# Substitutions in an antibody Fv against a Pedobacter YopX domain protein

The target was a YopX protein domain-containing protein from Pedobacter, possibly just one domain of it: MMKLTGKIILKPFATGSKSDHDAVYLETATGDYLLQQKEDNPFECSNLESFAGKNVTVEGELTDYLFIANGVTEVE

The starting design was an antibody Fv: VH: QVQLVQSGAEVKKPGASVKVSCKAFGYAFLPNLIHWVRQAPGQGLEWVGWIYGLNGYTNYAQKFQGRVTMTRDTSISTAYMELSRLRSDDTAVYYCARKRLIETYLDIWGQGTMVTVSS VL: DIQMTQSPSSVSASVGDRVTIACRASESIGNNLNWYQQRPGKAPQLLIYAASSLQSGVPSRFSGSGSGTDFTLTINSLQPEDFATYYCQQSDDYPWTFGGGTKLEIK

Modelled complex:
């Protein structure tokens, strides 16, 4: 399990459908990573959007541009 | 280096099912979609649907809803498309293609799998 | 469903010519338009995305333009390897739909 610390931000996200939505990213010193939980629907905004604007530590797996979050903890 | 490799050609009778495989090489399978697109002989391209590598969510064209099932096995980076109750107008080359979740185009295509449905 | 109408259905041209292919969407799709090249017996390959952005590795003689409903693919200084069928495809809504294709034949 990997841990990353950063700020959760929302970015516009084009799904290839008329129903565009924001997607949840972790903004870090090394780049922005798309955040999803294992059960997230790629056409719906993740429940992690509730952390928008907050600094967090995420635990999970990084695969290319995606961080698969198993846990999120707000840090202040 | 980055490629999608599909299973070999299939010959089927009407009413049967076919399952085509698509194995990903050289890139991370989980963050990406695999789209399926077919092409009847001498015809254009028709979108069938997609599957999400991470969790297996799918989206099917309404035309195929109820006859198509897409699955994947993440341990071998492989996507599958199964089409049931085959009829002669399902005869086509079936392509798999990658869509990165953060893009809206198909950047890597498999070589295609010819499925022939004849009596 | 968004219908994509492509013209001409075929064109015959000489090496060095400039060729223009048109694609029209049945409703506005913004810039959500991709172009693919399919050489005989091969899978399609992405040429242009977002109407005008050239995919990495694609020669600069290819260009795309347009937005909304009317789009154009242009091939400048046609080469023998450009003998292929070209497809536009909208990525504005599912089901994703393709134009009927333009077969380019080289004399």
């Amino acid at each position: 399990m990997m841990k990353l610390t950063g700020k959760i931000i929302l970015k516009p996200f084009a799904t290839g459908s008329k129903s565009d939505h924001d997607a949840v990213y972790l903004e870090t010193a090394t780049g922005d990573y798309l955040l999803q939980q294992k059960e997230d629907n790629p056409f719906e905004c993740s429940n992690l959007e509730s952390f928008a604007g907050k600094n967090v530590t995420v635990e999970g797996e990084l695969t290319d541009y995606l961080f698969i979050a198993n846990g999120v903890t707000e840090v202040e | 280096q980055v490629q999608l490799v599909q299973s070999g050609a299939e010959v089927k009778k009407p009413g049967a099912s076919v399952k085509v495989s698509c194995k990903a090489f050289g890139y991370a399978f989980l963050p990406n979609l695999i789209h399926w697109v077919r092409q009847a002989p001498g015809q254009g391209l028709e979108w069938v649907g997609w599957i999400y590598g991470l969790n297996g969510y799918t989206n099917y064209a309404q035309k195929f809803q109820g006859r198509v099932t897409m699955t994947r096995d993440t341990s071998i980076s492989t996507a599958y498309m199964e089409l049931s109750r085959l009829r002669s107008d399902d005869t086509a080359v079936y392509y798999c293609a990658r869509k990165r979740l953060i893009e809206t185009y198909l950047d890597i295509w498999g070589q295609g799998t010819m499925v022939t449905v004849s009596s | 469903d968004i219908q994509m109408t492509q013209s001409p259905s075929s064109v015959s041209a000489s090496v060095g010519d400039r060729v223009t292919i048109a694609c029209r969407a049945s409703e506005s799709i913004g810039n959500n338009l991709n172009w693919y090249q399919q050489r005989p017996g091969k899978a399609p390959q992405l040429l242009i995305y977002a109407a005008s952005s050239l995919q990495s590795g694609v020669p600069s003689r290819f260009s795309g333009s347009g937005s909304g409903t009317d789009f154009t693919l242009t091939i400048n200084s046609l080469q023998p390897e450009d003998f292929a069928t070209y497809y536009c495809q909208q990525s504005d809504d599912y089901p994703w739909t393709f134009g009927g294709g333009t077969k380019l034949e080289i004399k």

All structures and binding effects here were model predictions, and experiments might show something different. Residues are numbered sequentially along each chain.

In the starting complex, heavy-chain Pro31 and Asn32 in CDR-H1 and Arg100, Leu101 and Ile102 in CDR-H3 gathered around target Tyr65. CDR-H2 lay along the target loop from Lys38 to Phe43 and reached the strand residues Gln36 and Ile68. The light chain met the target loop from Thr15 to Lys18, where light-chain Glu27 and Asp92 formed salt bridges with the lysine. This design was the first running best.

Variant 1. Changing heavy-chain proline 31 to tyrosine caused a large predicted loss. The proline had rested against target Thr63, Tyr65 and Leu66, with a backbone hydrogen bond to Tyr65. The variant could not be placed reliably, so crowding by the larger ring was only a possible explanation.

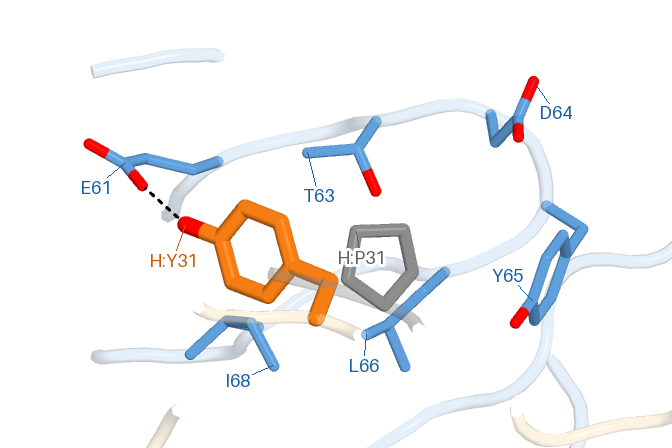
Heavy-chain proline 31 to tyrosine, with the old side chain gray, the new one orange, and target residues including Thr63, Tyr65 and Leu66 blue. In every panel, a dashed line is a polar contact in that particular model; the text follows the consensus of the predictions, so the two can differ.

Variant 2. Light-chain serine 91 to glycine left predicted binding about the same. This CDR-L3 serine had only grazed target Gly16 and Ser17, and glycine made no lasting contact, suggesting that the side chain contributed little. Serine was kept.

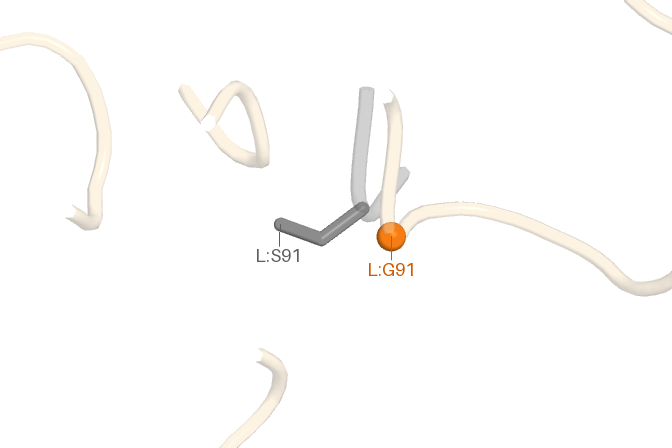
Light-chain serine 91 to glycine, with no target residue near enough to draw.

Variant 3. With heavy-chain leucine 54 changed to glutamate, predicted affinity was much lower. Leucine had lain against target Lys38 and Ile68. Glutamate still touched Ile68 and formed a salt bridge with Lys38, but heavy-chain Asn55 and light-chain Asp93 and Tyr94 lost hydrogen bonds to the target backbone. The charge pair apparently could not repay those losses or the cost of putting a carboxylate beside a hydrophobic residue.

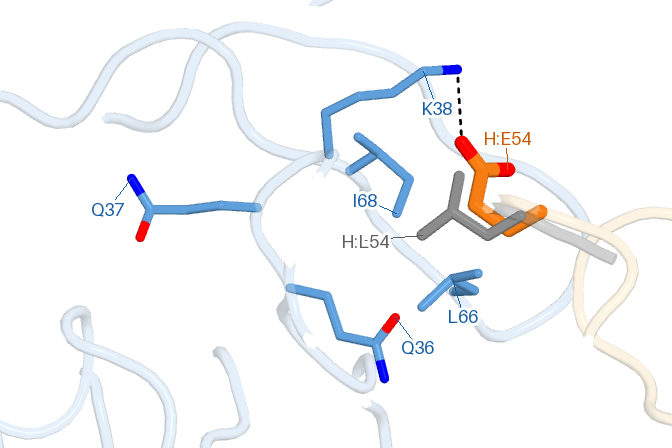
Heavy-chain leucine 54 to glutamate, beside target Lys38 and Ile68.

Variant 4. Heavy-chain arginine 100 to phenylalanine came out far behind in the prediction. Arginine had leaned on target Tyr65. An aromatic ring can in principle stack with tyrosine, but no dependable pose emerged to show what this one did.

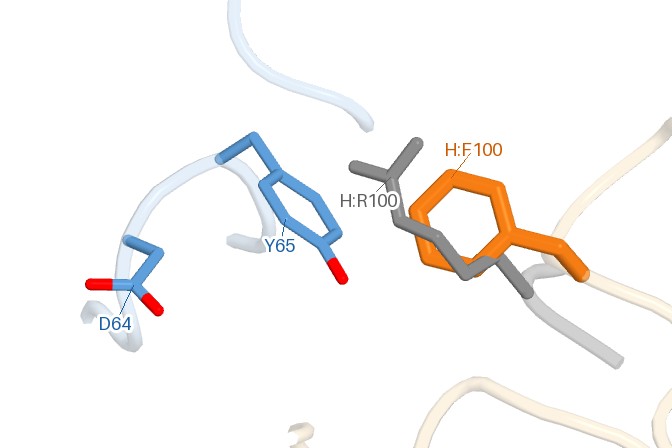
Heavy-chain arginine 100 to phenylalanine, near target Asp64 and Tyr65.

Variant 5. Substituting heavy-chain arginine 100 to serine made predicted binding much weaker, again leaving the pose uncertain. Since neither a ring nor a small polar group replaced it, arginine probably offered something particular, perhaps its reach along target Tyr65 or its charge near target Asp64.

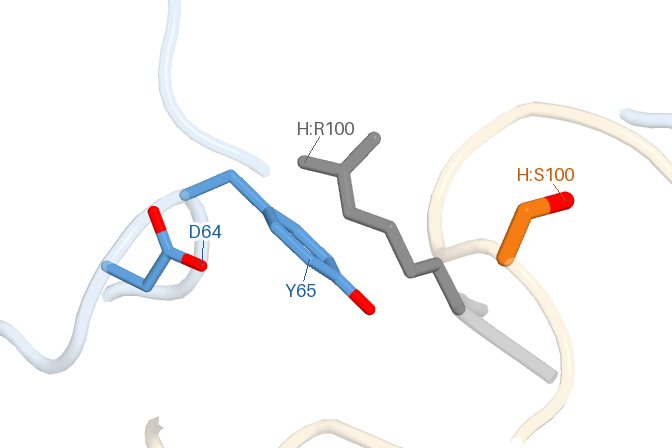
Heavy-chain arginine 100 to serine, laid onto the earlier design's pose, with target Asp64 and Tyr65.

Variant 6. On changing heavy-chain leucine 101 to isoleucine, the modelled interface deteriorated. Isoleucine preserved the contacts with target Pro42 and Tyr65, including the backbone hydrogen bond, but lost those with Phe13 and Leu34. The two side chains are isomers, so branching nearer the backbone seemed to suit this hydrophobic patch less well.

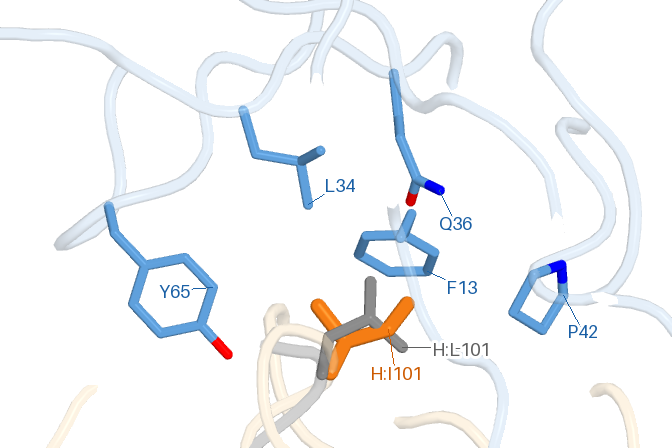
Heavy-chain leucine 101 to isoleucine, among target Phe13, Leu34, Pro42 and Tyr65.

Variant 7. Heavy-chain lysine 99 to glutamine gave a predicted gain and became the running best. In CDR-H3, lysine had brushed target Thr15, while glutamine brushed Phe43. Heavy-chain Leu101 gained contact with target Phe43, although some contacts with target Ala14 and Lys18 disappeared. With so little direct contact, the benefit may have come from removing a poorly accommodated charge.

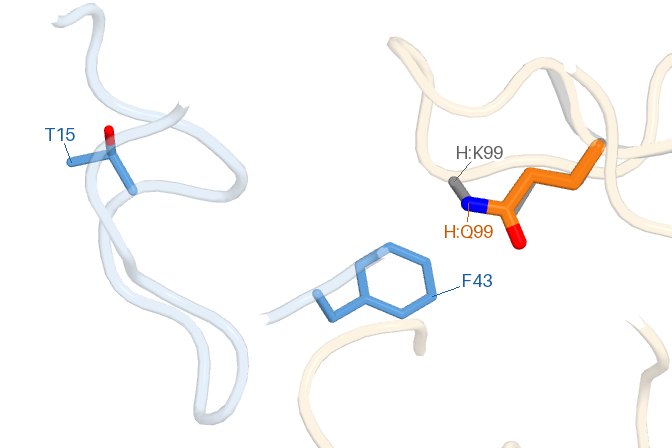
Heavy-chain lysine 99 to glutamine, with target Thr15 and Phe43.

Variant 8. Shortening heavy-chain glutamine 99 to asparagine left predicted affinity essentially unchanged. The faint contact with target Phe43 vanished at no evident cost, consistent with the removal of lysine being what mattered. Glutamine stayed.

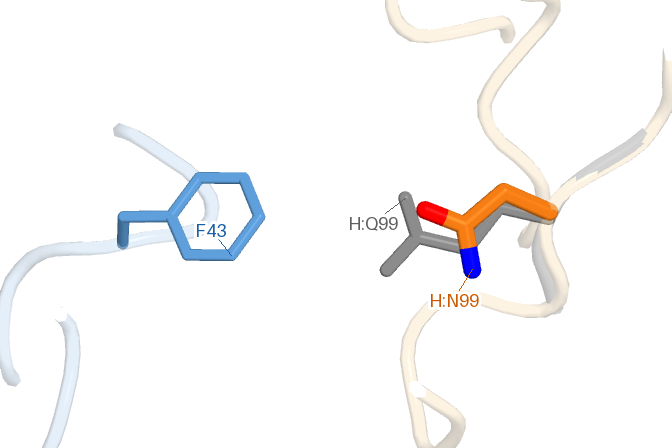
Heavy-chain glutamine 99 to asparagine, near target Phe43.

Variant 9. Heavy-chain proline 31 to isoleucine made the modelled interface deteriorate sharply. Isoleucine retained the contacts with target Thr63, Tyr65 and Leu66 and the backbone hydrogen bond, while heavy-chain Tyr57 lost touch with target Pro42. The contacts hardly explained so large an effect; proline's rigidity may have helped shape the loop.

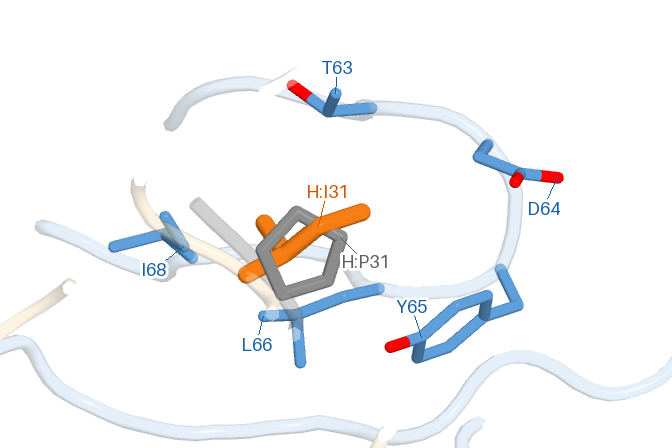
Heavy-chain proline 31 to isoleucine, beside target Thr63, Tyr65 and Leu66.

Variant 10. Heavy-chain leucine 54 to valine came out ahead in the prediction and was carried forward. Valine still met target Lys38 and Ile68. Heavy-chain Leu30 and Ile102 now reached target Thr63 and Phe13, respectively, while heavy-chain Tyr57 lost contact with target Pro42. The smaller hydrophobic side chain may have let neighboring loops settle differently.

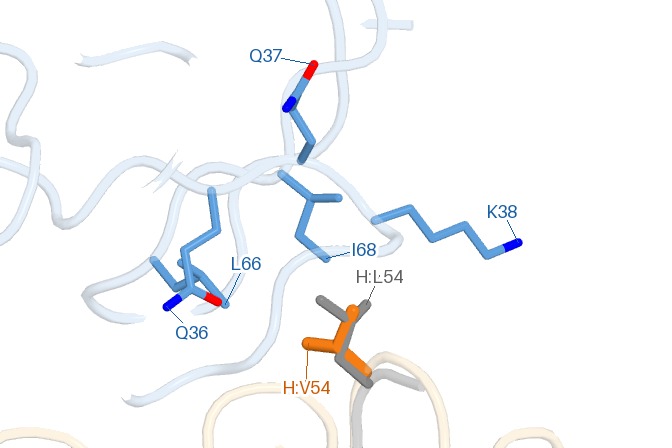
Heavy-chain leucine 54 to valine, with target Lys38 and Ile68.

Variant 11. Enlarging heavy-chain leucine 101 to phenylalanine brought a large predicted loss. The ring kept contact with target Phe13, Leu34, Pro42 and Tyr65 but not Phe43, and heavy-chain Asn32 lost its hydrogen bond to target Tyr65. Added packing by CDR-H2 did not compensate. Together with the isoleucine result, this suggested a site selective for leucine's shape.

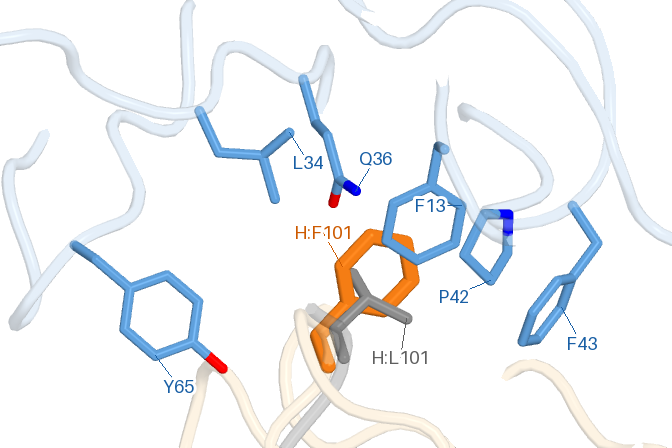
Heavy-chain leucine 101 to phenylalanine, among target Phe13, Leu34, Pro42, Phe43 and Tyr65.

Variant 12. Heavy-chain proline 31 to tyrosine, retried on the current running best, made predicted binding far weaker. Proline's fit against target Thr63, Tyr65 and Leu66 again gave way to an unreliable pose. The intervening substitutions had evidently not made tyrosine tolerable.

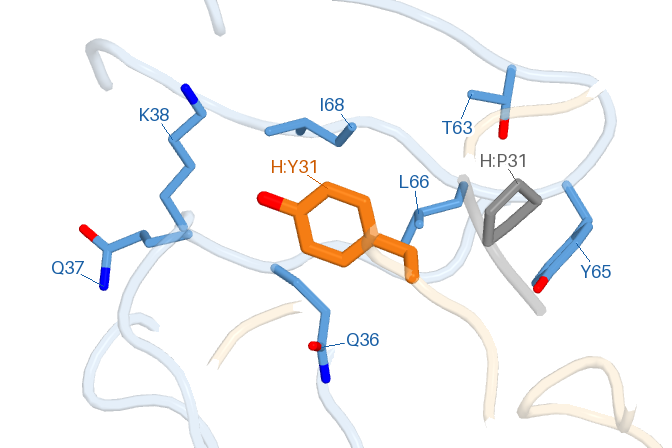
Heavy-chain proline 31 to tyrosine, with target residues including Thr63, Tyr65, Leu66 and Ile68.

Variant 13. Heavy-chain tyrosine 57 to arginine came out level in the prediction. Arginine stayed against target Asn41 but gave up the hydrogen bond to the backbone of target Glu39, suggesting some tolerance at this CDR-H2 position. Tyrosine was retained.

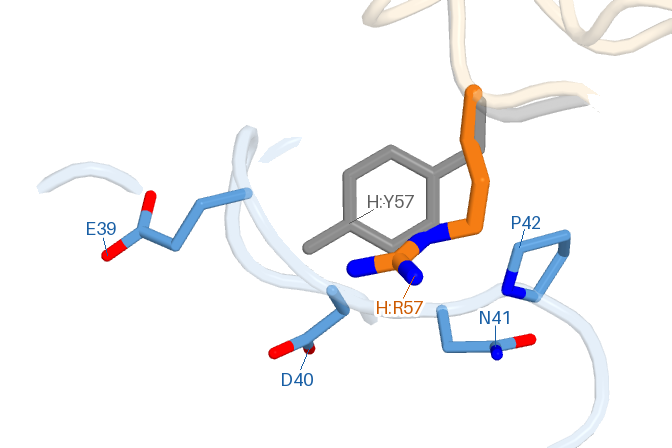
Heavy-chain tyrosine 57 to arginine, alongside target Glu39, Asp40, Asn41 and Pro42.

Variant 14. After a change of light-chain tyrosine 94 to phenylalanine, predicted affinity was higher, giving a new running best. By this stage the CDR-L3 tyrosine only skimmed target Ser19 and Phe43, whereas phenylalanine packed against Phe43. Heavy-chain Leu30, Leu33 and Tyr57 gained contacts, while heavy-chain Val54, Leu101 and Ile102 lost some. Removing the hydroxyl plausibly let the ring sit better beside its nonpolar partner.

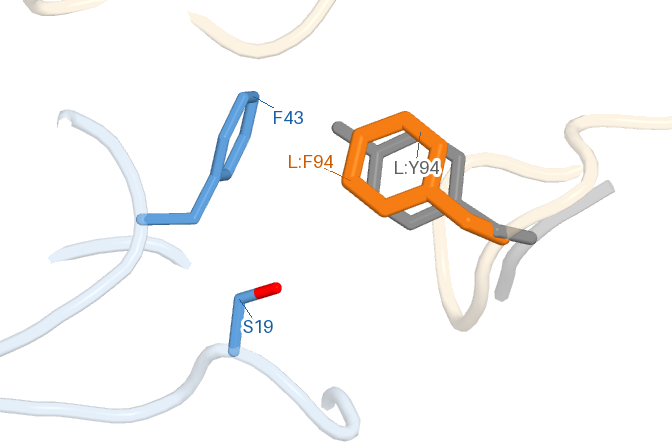
Light-chain tyrosine 94 to phenylalanine, near target Ser19 and Phe43.

Variant 15. Light-chain phenylalanine 94 to methionine fell far behind in the prediction. Methionine still touched target Phe43, but the heavy-chain contacts just gained disappeared, while others formed with target Gly16, Ser17 and Lys38. A flexible hydrophobic chain was apparently a poor substitute for a flat ring.

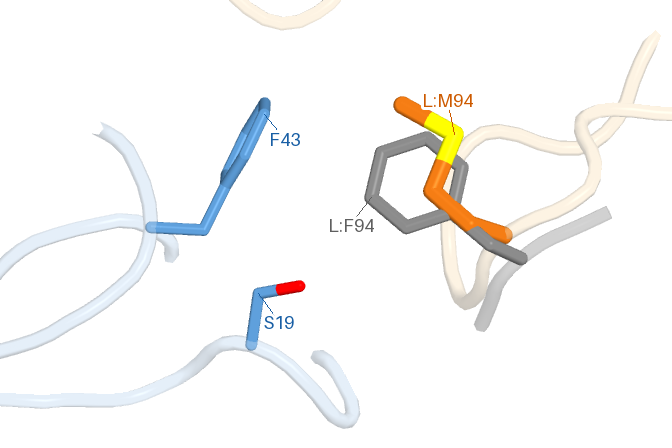
Light-chain phenylalanine 94 to methionine, with target Ser19 and Phe43.

Variant 16. Returning heavy-chain valine 54 to leucine made no clear difference to predicted binding. Both residues touched target Ile68, although with leucine, heavy-chain Leu30 lost contact with target Thr63 and Ile68. Valine remained, but its earlier advantage seemed to depend on the surrounding sequence.

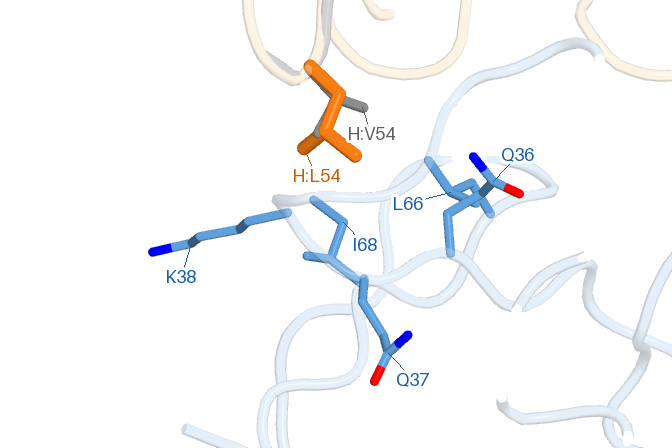
Heavy-chain valine 54 to leucine, beside target Lys38 and Ile68.

Variant 17. Heavy-chain glycine 53 to serine produced neither a predicted gain nor a loss. Neither residue engaged the target consistently. Some contacts elsewhere lapsed without evident penalty, including the hydrogen bond from heavy-chain Pro31 to target Tyr65. Glycine was kept.

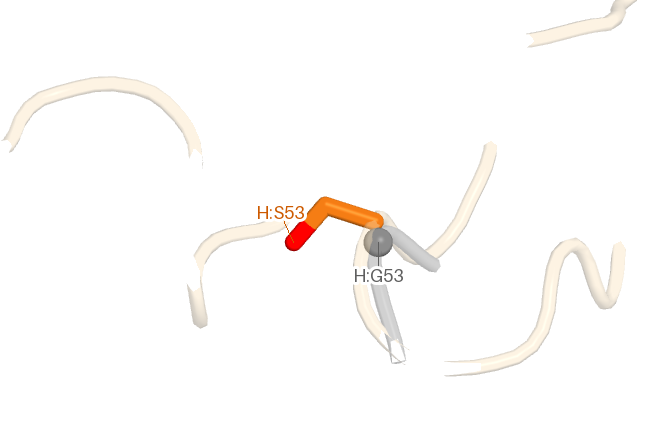
Heavy-chain glycine 53 to serine, with no target residue close enough to show.

Variant 18. Changing heavy-chain asparagine 55 to aspartate lowered predicted affinity greatly. Asparagine had hydrogen-bonded to the backbone of target Lys38 and Asp40, whereas aspartate scarcely reached Asp40, and contacts shifted elsewhere. Aspartate lacks the amide's hydrogen-bond donor, and its charge was probably unwelcome beside target Glu39 and Asp40.

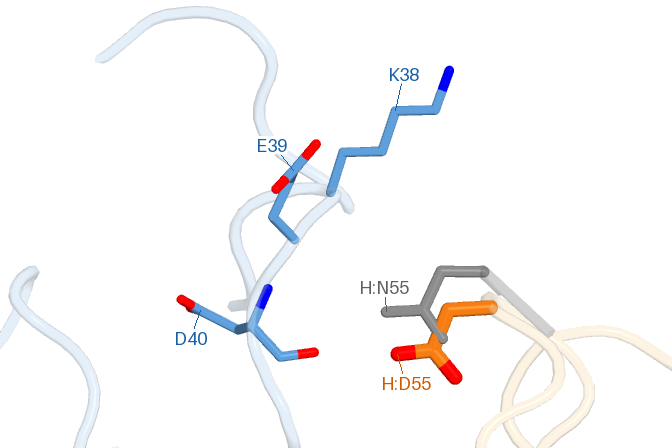
Heavy-chain asparagine 55 to aspartate, near target Lys38, Glu39 and Asp40.

The best design overall was variant 14, combining heavy-chain lysine 99 to glutamine, heavy-chain leucine 54 to valine and light-chain tyrosine 94 to phenylalanine. Its interface was modelled with confidence, and its predicted binding was far stronger than at the start.

Its sequence was: VH: QVQLVQSGAEVKKPGASVKVSCKAFGYAFLPNLIHWVRQAPGQGLEWVGWIYGVNGYTNYAQKFQGRVTMTRDTSISTAYMELSRLRSDDTAVYYCARQRLIETYLDIWGQGTMVTVSS VL: DIQMTQSPSSVSASVGDRVTIACRASESIGNNLNWYQQRPGKAPQLLIYAASSLQSGVPSRFSGSGSGTDFTLTINSLQPEDFATYYCQQSDDFPWTFGGGTKLEIK

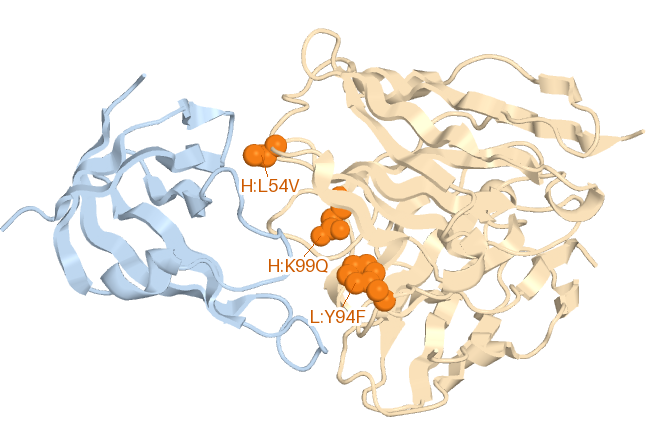
The whole final complex, with the target pale blue, the binder pale orange and the side chains that differ from the start as orange spheres.

The predictions favored a binder that enclosed target Tyr65 with heavy-chain proline at 31, arginine at 100 and leucine at 101, supported by Asn32 and Ile102. Every replacement tried at those first three positions was a predicted loss, even when most contacts survived. Along the target's acidic loop, they favored heavy-chain asparagine at 55 for backbone hydrogen bonds, next to valine or leucine at 54 against target Ile68.

They also favored a neutral amide over lysine at heavy-chain 99, and phenylalanine at light-chain 94 against target Phe43. Light-chain Glu27 and Asp92 still paired with target Lys18, though neither was varied. Heavy-chain 53 and 57 and light-chain 91 tolerated the one substitution tried at each. The choices to avoid, by these predictions, were acidic side chains at heavy-chain 54 or 55, aromatic rings at heavy-chain 31, 100 or 101, and methionine at light-chain 94.